Engineer: The target is a cytoplasmic protein, possibly just one domain of it: MDPKDLQLLVTREMPYGKYKGRVIADLPGHYLNWFAREGFPKGEIGRLIQLMQEIDHNGLSPLLEPLRKAHPPKSGTRFPDKPVRPKRFSFD

The starting antibody Fv, with heavy (HC) and light (LC) chains each numbered sequentially, is: VH: EVQLVQSGAEVKKPGSSVKVSCKASGGTSGIYFVSWVRQAPGQGLEWMGGIVSAFGITNYAQKFQGRVTITADESTSTAYMELSSLRSEDTAVYYCARASLLITRPEDASHSWGQGTLVTVSS VL: NFMLTQPHSVSESPGKTVTISCTRSSGNIGSNLYYWYQQRPGSAPTTVIYRNDKLPSGVPDRFSGSIDSSSNSASLTISGLKTEDEADYYCQSLDIKTIYVVFGGGTKLTVL

The predicted pose of the binder on its target:
């Protein structure tokens, strides 16, 4: 786990898909679980989604609250320059 | 398997402070909870406080609030417990215990206790 | 907040099964995670159950943990008792939301 990944969970926004623009830490559990079943994207965003799914699955989300206070979310990643959808279904 | 190695025994005078270290070797990837637990002679285990290593989030048992400080140094995989204003009833063996909360690799899972550090408070 | 109550002592014969209870005095047992520790005289504790029902590497599978909402308790069960199982056993709760821990008072297990 890269030490900066926890900070990125509360600041980085989903760059594509049904919840584009939502902070990774705010992605719904069912959406995270969908990625776990169908496969996580490659690269940094996939690593962050996988980490968030693991945190959510283990009930660790309350530990993110101090980080949210210290690192307010940035305005979104640029959209919609190259949106990439998940390769499988979204529940919403 | 991860080993937790604590600093050596200490003899202290009432009113002084003690700082005990707890170093983890191997298997350090992930999110861990480190507890400090003491055991007075003939008594059960008593929780003092703990820290979630990656977040630096601490909490303390109410009995020790204001006297105990728990810290961690991620670069050395070492946790510390400092207890101030020592009294004779603080004579005990002090343990660190580490539990994995989130594992990035299965081989890094650990649920270990340190060997204990005897702290004797006497005049 | 709450206490975890364990029997002071339990005993059973080799080869039999024993269950050590850990009853939560208030609030829902399911709101926390539960851990069990074994401590032999003169030694540091060792973890025998983590996160309710999981075994660390090297712990025999005759050890098991469970949660019972109806009795508001956690339990450690040891089947096929051996004389080396004679020890003190502690339950512990962890509230991940607050990073707060409560220990039970401990149970002395005697293997006759």
């Amino acid at each position: 786990m890269d030490p900066k990944d926890l900070q990125l969970l509360v600041t980085r926004e989903m760059p594509y898909g049904k919840y584009k623009g939502r902070v990774i830490a705010d992605l719904p559990g069912h959406y995270l679980n969908w990625f776990a079943r169908e496969g996580f994207p490659k690269g940094e965003i996939g690593r962050l989604i996988q980490l968030m799914q693991e945190i959510d699955h283990n009930g660790l989300s309350p530990l993110l609250e101090p980080l949210r206070k210290a690192h307010p979310p940035k305005s979104g990643t640029r959209f919609p320059d190259k949106p990439v959808r998940p390769k499988r279904f979204s529940f919403d | 398997e991860v080993q937790l190695v604590q600093s050596g025994a200490e003899v202290k005078k009432p009113g002084s402070s003690v700082k005990v270290s707890c170093k983890a070797s191997g298997g350090t990837s992930g999110i861990y909870f480190v507890s400090w637990v003491r055991q007075a002679p003939g008594q059960g285990l008593e929780w003092m406080g703990g820290i979630v290593s990656a977040f630096g989030i601490t909490n303390y048992a109410q009995k020790f609030q204001g006297r105990v400080t728990i810290t961690a140094d991620e670069s050395t995989s070492t946790a510390y417990m400092e207890l101030s204003s020592l009294r004779s009833e603080d004579t005990a063996v002090y343990y660190c215990a580490r539990a994995s909360l989130l594992i990035t690799r299965p081989e890094d899972a650990s649920h270990s206790w340190g060997q204990g550090t005897l702290v004797t408070v006497s005049s | 907040n709450f206490m975890l109550t364990q029997p002071h002592s339990v005993s059973e014969s080799p080869g039999k099964t024993v269950t050590i209870s850990c009853t939560r005095s208030s609030g829902n047992i399911g709101s926390n995670l539960y851990y069990w520790y074994q401590q032999r005289p003169g030694s540091a504790p060792t973890t025998v159950i983590y996160r309710n029902d999981k075994l660390p590497s090297g712990v025999p599978d005759r050890f098991s943990g469970s949660i019972d909402s109806s009795s508001n308790s956690a339990s450690l069960t040891i089947s096929g008792l051996k004389t080396e199982d004679e020890a003190d056993y502690y339950c512990q709760s962890l509230d991940i939301k607050t990073i707060y821990v409560v220990f039970g008072g401990g149970t002395k297990l005697t293997v006759l």

Analyst: All structures and effects on binding here are computational predictions, not measurements.

Engineer: What does LC Ile96Lys + Lys97Val do?

Analyst: It is predicted to be harmless, but is not kept. LC Lys96 preserves isoleucine's contact with target Leu60, probably through its hydrocarbon stem, while touching Gly59 and hydrogen bonding to the Asn58 backbone. LC Val97 rests on target Pro62, as lysine does.

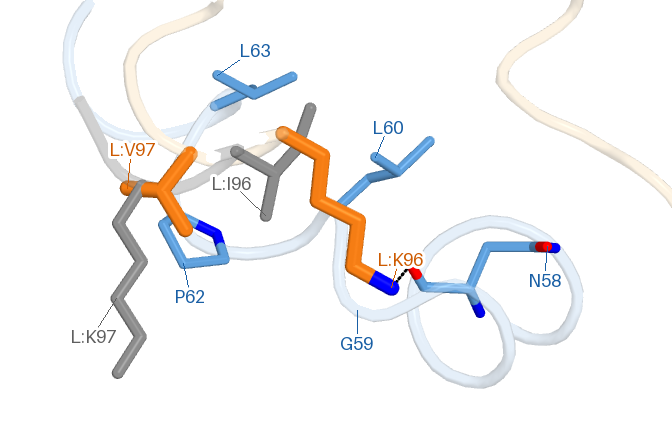
LC Ile96Lys + Lys97Val, with old side chains gray, new ones orange, and target residues including Asn58, Leu60 and Pro62 blue. The close-ups each come from a single predicted structure, whose polar contacts are dashed; the description keeps to bonds found in a majority of the models.

Engineer: And HC Ala54Met + LC Lys97Tyr?

Analyst: The pair comes out level in the prediction and is set aside. HC Met54 lies against target Met1, Pro3 and Leu6, where alanine hardly reaches. LC Tyr97 keeps target Pro62, adds Arg85 and Pro86, and hydrogen bonds to the Gly59 backbone. However, the binder shifts and LC Ile96 loses target Leu60, possibly offsetting those gains.

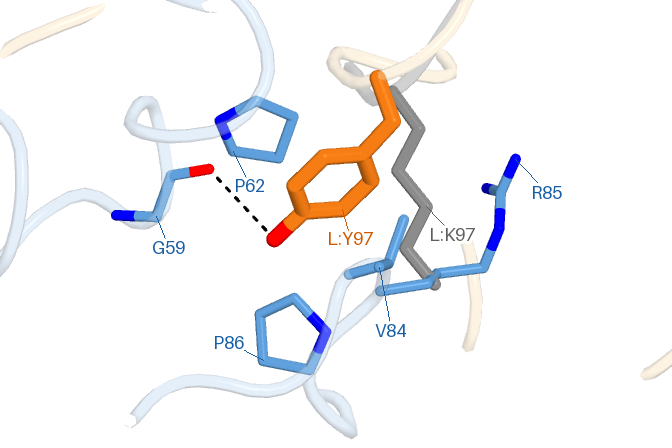
LC Lys97Tyr near target Gly59, Pro62, Arg85 and Pro86, with the old binder overlaid on the new pose.

Engineer: What about HC Thr104Ser?

Analyst: The modelled interaction is essentially unchanged, so threonine stays. A glancing contact with target Met1 gives way to equally faint ones with Glu54 and Asn58. HC Arg105 gains a salt bridge to target Glu54, without evident benefit.

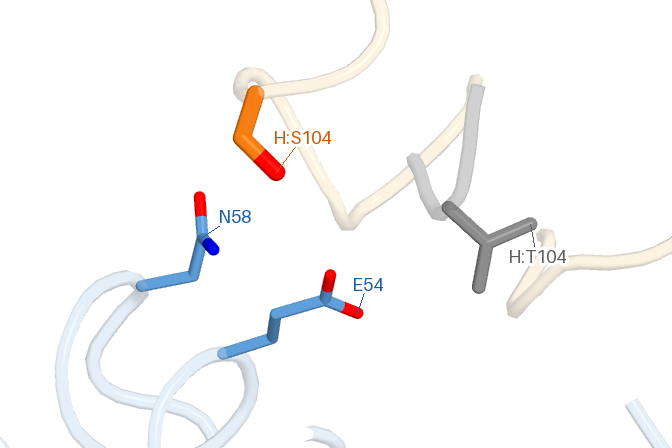
HC Thr104Ser near target Glu54 and Asn58, with the old binder overlaid on the new pose.

Engineer: How does HC Leu101Gln + Leu102His fare?

Analyst: It is predicted to impair binding severely. The leucines sit against target Leu60 and Glu54, respectively, and the variant cannot be placed reliably. More polar side chains may suit this packing poorly.

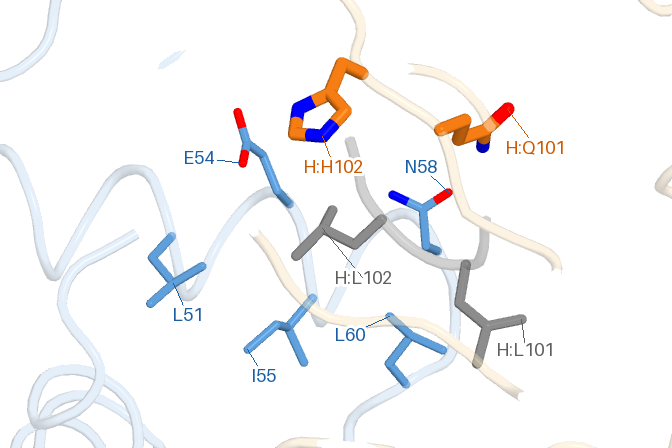
HC Leu101Gln + Leu102His overlaid on the earlier pose, near target Glu54 and Leu60.

Engineer: What happens with HC Val34Ile + Phe55Leu?

Analyst: This step is predicted to be harmless, and is not carried forward. HC position 34 has no stable contact either way. HC Leu55 retains phenylalanine's contacts with target Leu6 and Leu63 and trades Leu64 for Leu67, suggesting that this greasy patch accepts aliphatic as well as aromatic partners.

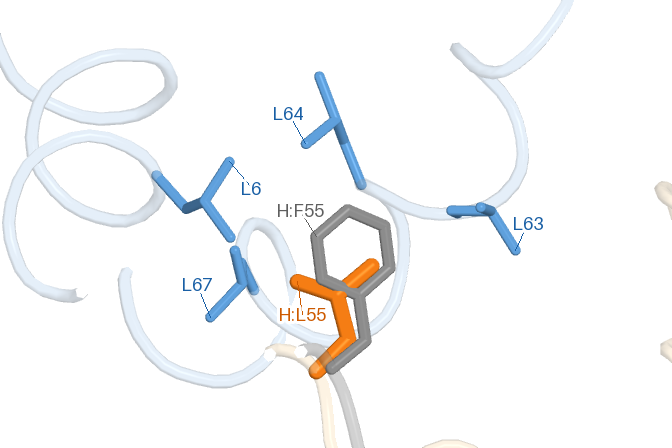
HC Phe55Leu among target Leu6, Leu63, Leu64 and Leu67.

Engineer: And HC Ser29Phe + Leu101Ile?

Analyst: It comes out far behind in the prediction, with no dependable placement. HC Ser29 only grazes target Met1, while HC Leu101 meets target Leu60. Either phenylalanine's bulk or isoleucine's branching near the backbone could spoil the fit.

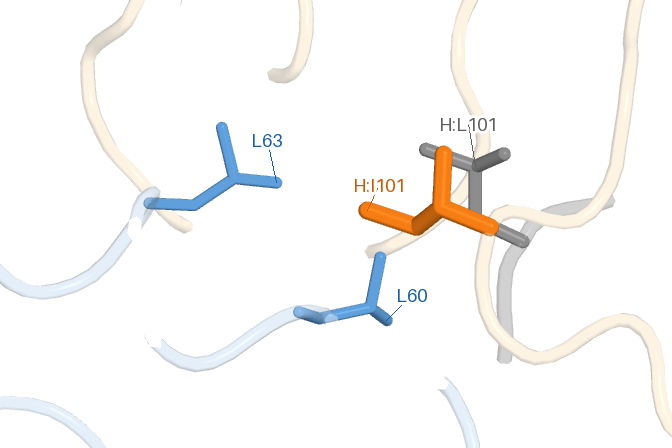
HC Leu101Ile beside target Leu60 and Leu63.

Engineer: What does LC Lys97Arg do alone?

Analyst: Predicted binding stays about the same, so lysine remains. The binder shifts, but either long, positive side chain leans on target Pro62.

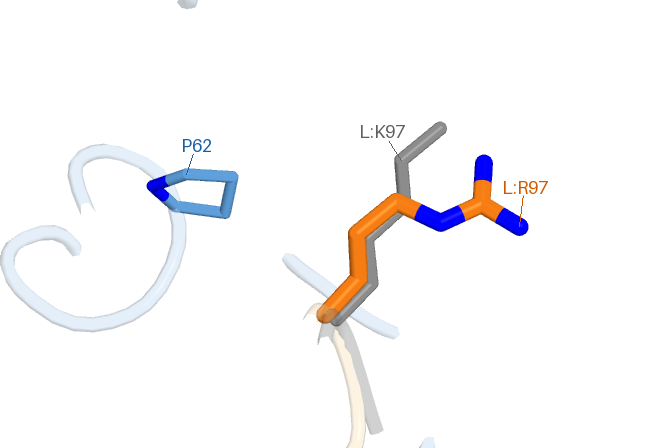
LC Lys97Arg beside target Pro62, with the old binder overlaid on the new pose.

Engineer: How about HC Val52Asp + LC Lys97Met?

Analyst: The modelled interaction gets much weaker, and its geometry becomes uncertain. Beforehand, HC Val52 brushes target Leu63 and LC Lys97 touches target Pro62. Since LC position 97 tolerates several replacements, the likelier cause is aspartate's charge beside a hydrophobic surface.

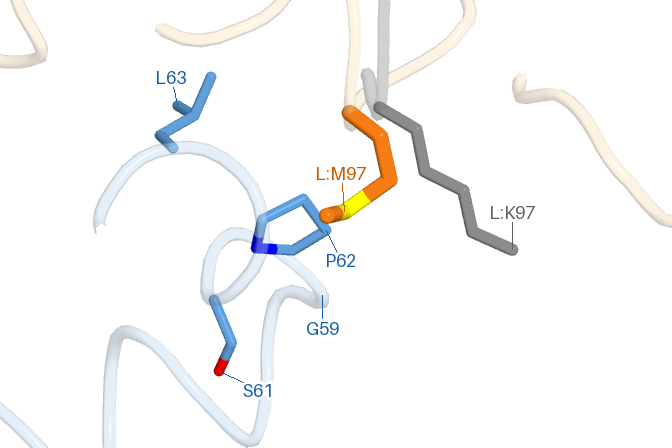
LC Lys97Met overlaid on the earlier pose, near target Pro62 and Leu63.

Engineer: And HC Leu101Pro + LC Arg51Lys?

Analyst: That is predicted to be harmful, leaving no trustworthy arrangement. Proline could bend the loop and remove leucine's contact with target Leu60. LC Arg51 only skims target Asn58, though its replacement may contribute.

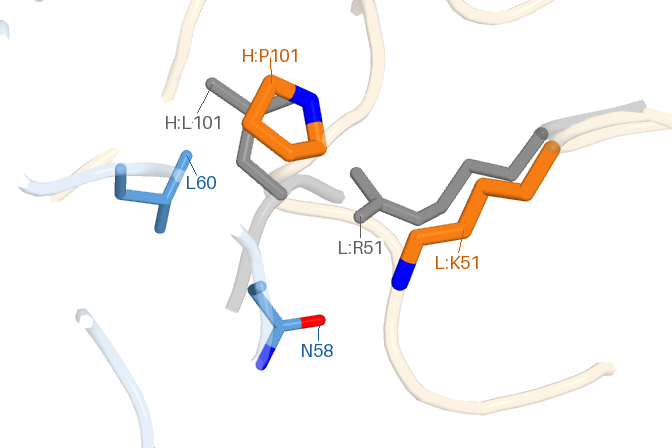
HC Leu101Pro + LC Arg51Lys overlaid on the earlier pose, near target Asn58 and Leu60.

Engineer: What comes of HC Leu101His + Leu102Tyr?

Analyst: It falls far behind in the prediction. The new contacts cannot be established, but rigid rings with polar groups may fit badly where the leucines meet target Leu60 and Glu54.

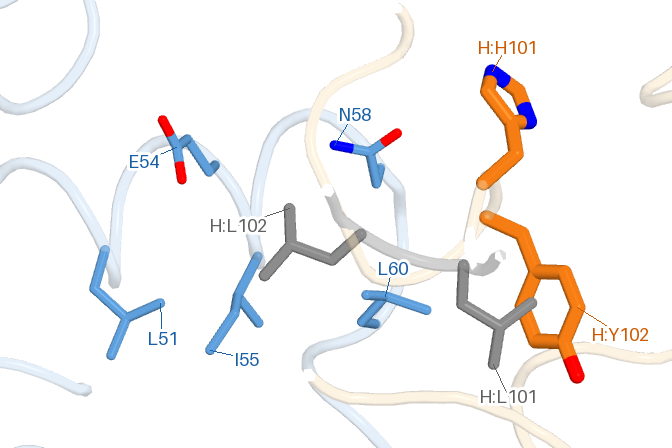
HC Leu101His + Leu102Tyr overlaid on the earlier pose, near target Glu54 and Leu60.

Engineer: What about HC Leu102Asp + LC Ile96Glu?

Analyst: This is predicted to be very harmful, with no clear binding position. Aspartate could repel target Glu54, which HC Leu102 touches, while glutamate puts charge where LC Ile96 covers target Leu60. Either could be responsible.

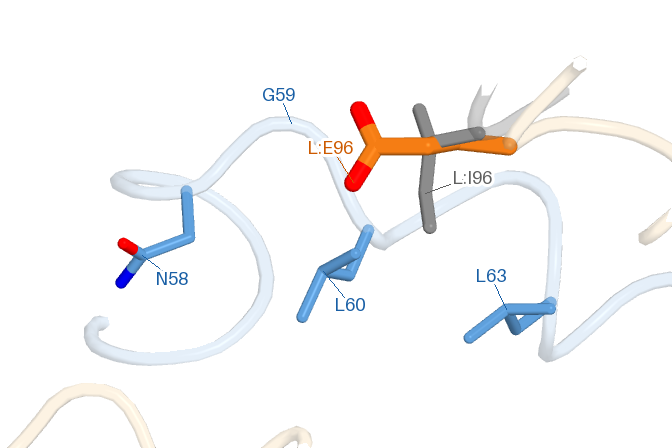
LC Ile96Glu near target Asn58, Gly59, Leu60 and Leu63.

Engineer: And LC Lys97Trp + Ile99Phe?

Analyst: The modelled interaction gets weaker, and the placement is unresolved. LC Lys97 rests on target Pro62 and LC Ile99 just reaches target Leu63, so the larger rings together might crowd this region.

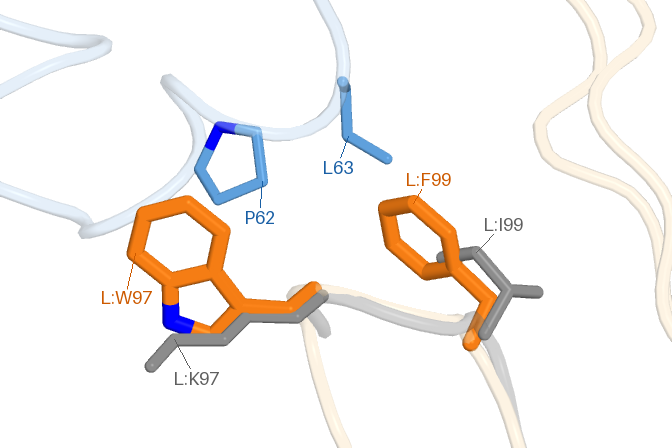
LC Lys97Trp + Ile99Phe overlaid on the earlier pose, near target Pro62 and Leu63.

Engineer: How does HC Gly30Ser do?

Analyst: It is predicted to be neutral, so the starting sequence is still the working design. Serine loses glycine's faint contact with target Met1. Contacts appear elsewhere, including HC Ile31 with target Leu60, but bring no advantage.

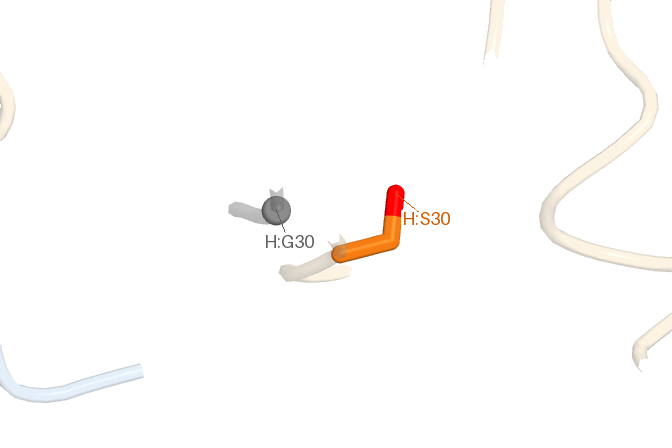
HC Gly30Ser, with no target residue close enough to show.

Engineer: What happens with HC Leu102Ile + Ile103Asp?

Analyst: The pair is predicted to improve binding and enters the working design. HC Ile102 keeps target Glu54 and adds Asn58. HC position 103, previously without a stable contact, makes a backbone hydrogen bond to target Asn58, and HC Phe55 gains target Ile55. A backbone bond need not depend on aspartate's charge, so the loop may simply sit better. Neither substitution can be credited alone.

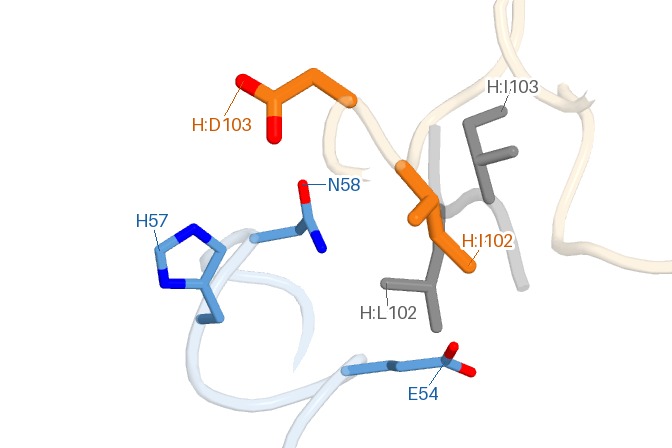
HC Leu102Ile + Ile103Asp near target Glu54, His57 and Asn58, with the old binder overlaid on the new pose.

Engineer: And HC Ala54Trp + Ile57Thr?

Analyst: It comes out ahead of the working design in the prediction, and both are kept. Where alanine only grazes target Met1 and Leu6, tryptophan covers them along with Asp2, Pro3 and Leu51. HC Thr57 maintains isoleucine's contact with target Leu63, which HC Val52 now also presses against, while HC Ile31 loses target Leu60. The broad ring plausibly buries more nonpolar surface, but its effect is not isolated.

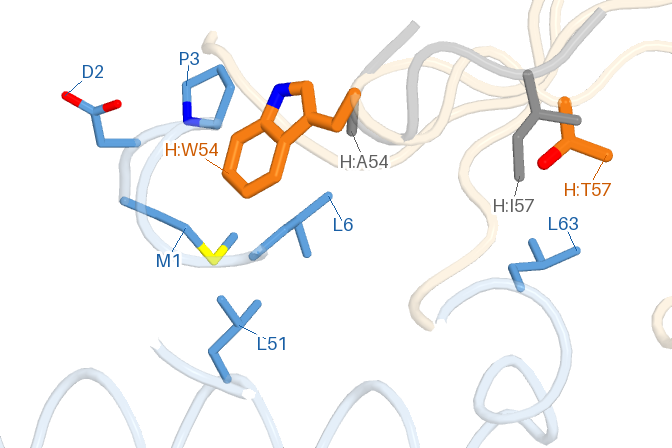
HC Ala54Trp + Ile57Thr with target Met1, Asp2, Pro3, Leu6, Leu51 and Leu63.

Engineer: What does HC Ser53Thr do?

Analyst: The modelled interaction gets stronger, and threonine joins the working design. Neither residue touches the target consistently, and HC Arg105 loses packing against target Met1 and Glu54, so the contacts do not explain the gain.

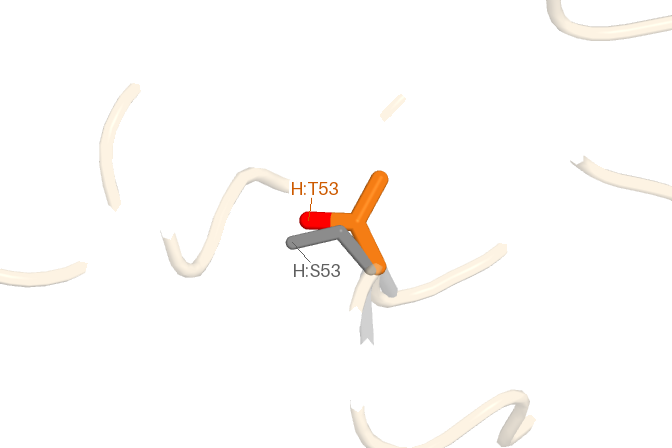
HC Ser53Thr, with no target residue close enough to show.

Engineer: How about HC Phe55Arg + Leu101Phe?

Analyst: It is predicted to impair binding greatly and is dropped. No reliable complex emerges. Arginine would bring charge among target Leu6, Ile55, Leu63 and Leu64, where HC Phe55 nestles, and a ring may be too bulky where HC Leu101 meets target Leu60.

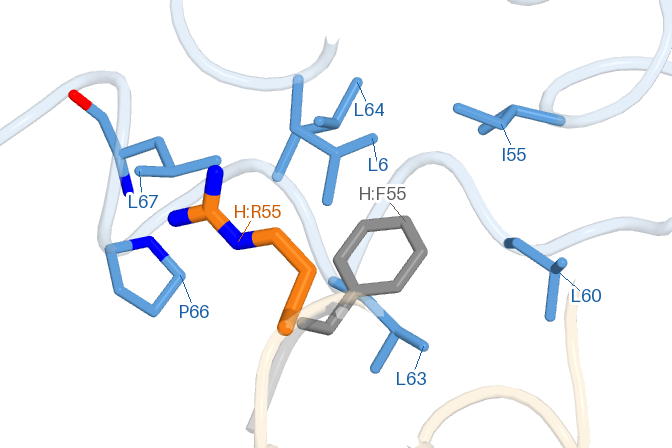
HC Phe55Arg overlaid on the earlier pose, near target Leu6, Ile55, Leu63 and Leu64.

Engineer: Which design is best overall?

Analyst: The one carrying HC Ser53Thr + Ala54Trp + Ile57Thr + Leu102Ile + Ile103Asp. It comes out far ahead of the start in the prediction, with moderate confidence in its interface: VH: EVQLVQSGAEVKKPGSSVKVSCKASGGTSGIYFVSWVRQAPGQGLEWMGGIVTWFGTTNYAQKFQGRVTITADESTSTAYMELSSLRSEDTAVYYCARASLIDTRPEDASHSWGQGTLVTVSS VL: NFMLTQPHSVSESPGKTVTISCTRSSGNIGSNLYYWYQQRPGSAPTTVIYRNDKLPSGVPDRFSGSIDSSSNSASLTISGLKTEDEADYYCQSLDIKTIYVVFGGGTKLTVL

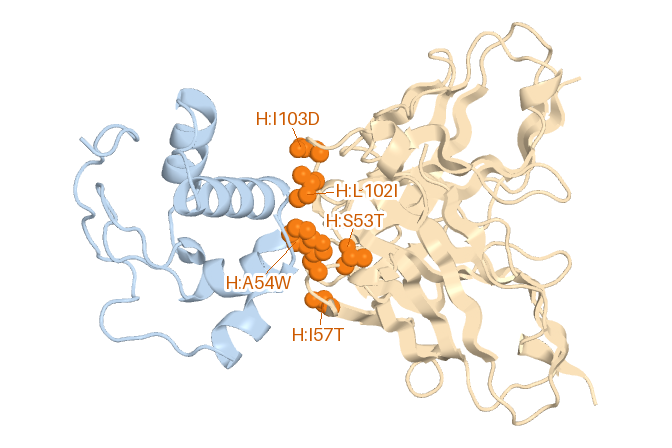
The final complex, with the target pale blue, the binder pale orange and substituted side chains as orange spheres.

Engineer: What does this target want from a binder?

Analyst: The predictions favor nonpolar cover for its leucine-rich helices. HC Trp54 spans the target's N-terminus and Leu51, and HC Phe55 meets target Leu6, Ile55, Leu63 and Leu64, with leucine apparently an acceptable alternative. HC Leu101 and LC Ile96 cover target Leu60, while HC Val52, HC Thr57 and LC Ile99 surround target Leu63. Threonine is preferred to serine at HC position 53, without stable contact.

At the polar edge, they favor HC Ile102 together with Asp103 beside target Asn58. In the final model, LC Arg51 also hydrogen bonds to that asparagine, and HC Arg105 forms a salt bridge with target Glu54.

They argue against replacing HC Leu101, putting acids at HC positions 52 or 102 or LC position 96, placing arginine at HC position 55, or pairing large rings at LC positions 97 and 99. Each warning comes from combined substitutions, so individual blame remains an inference.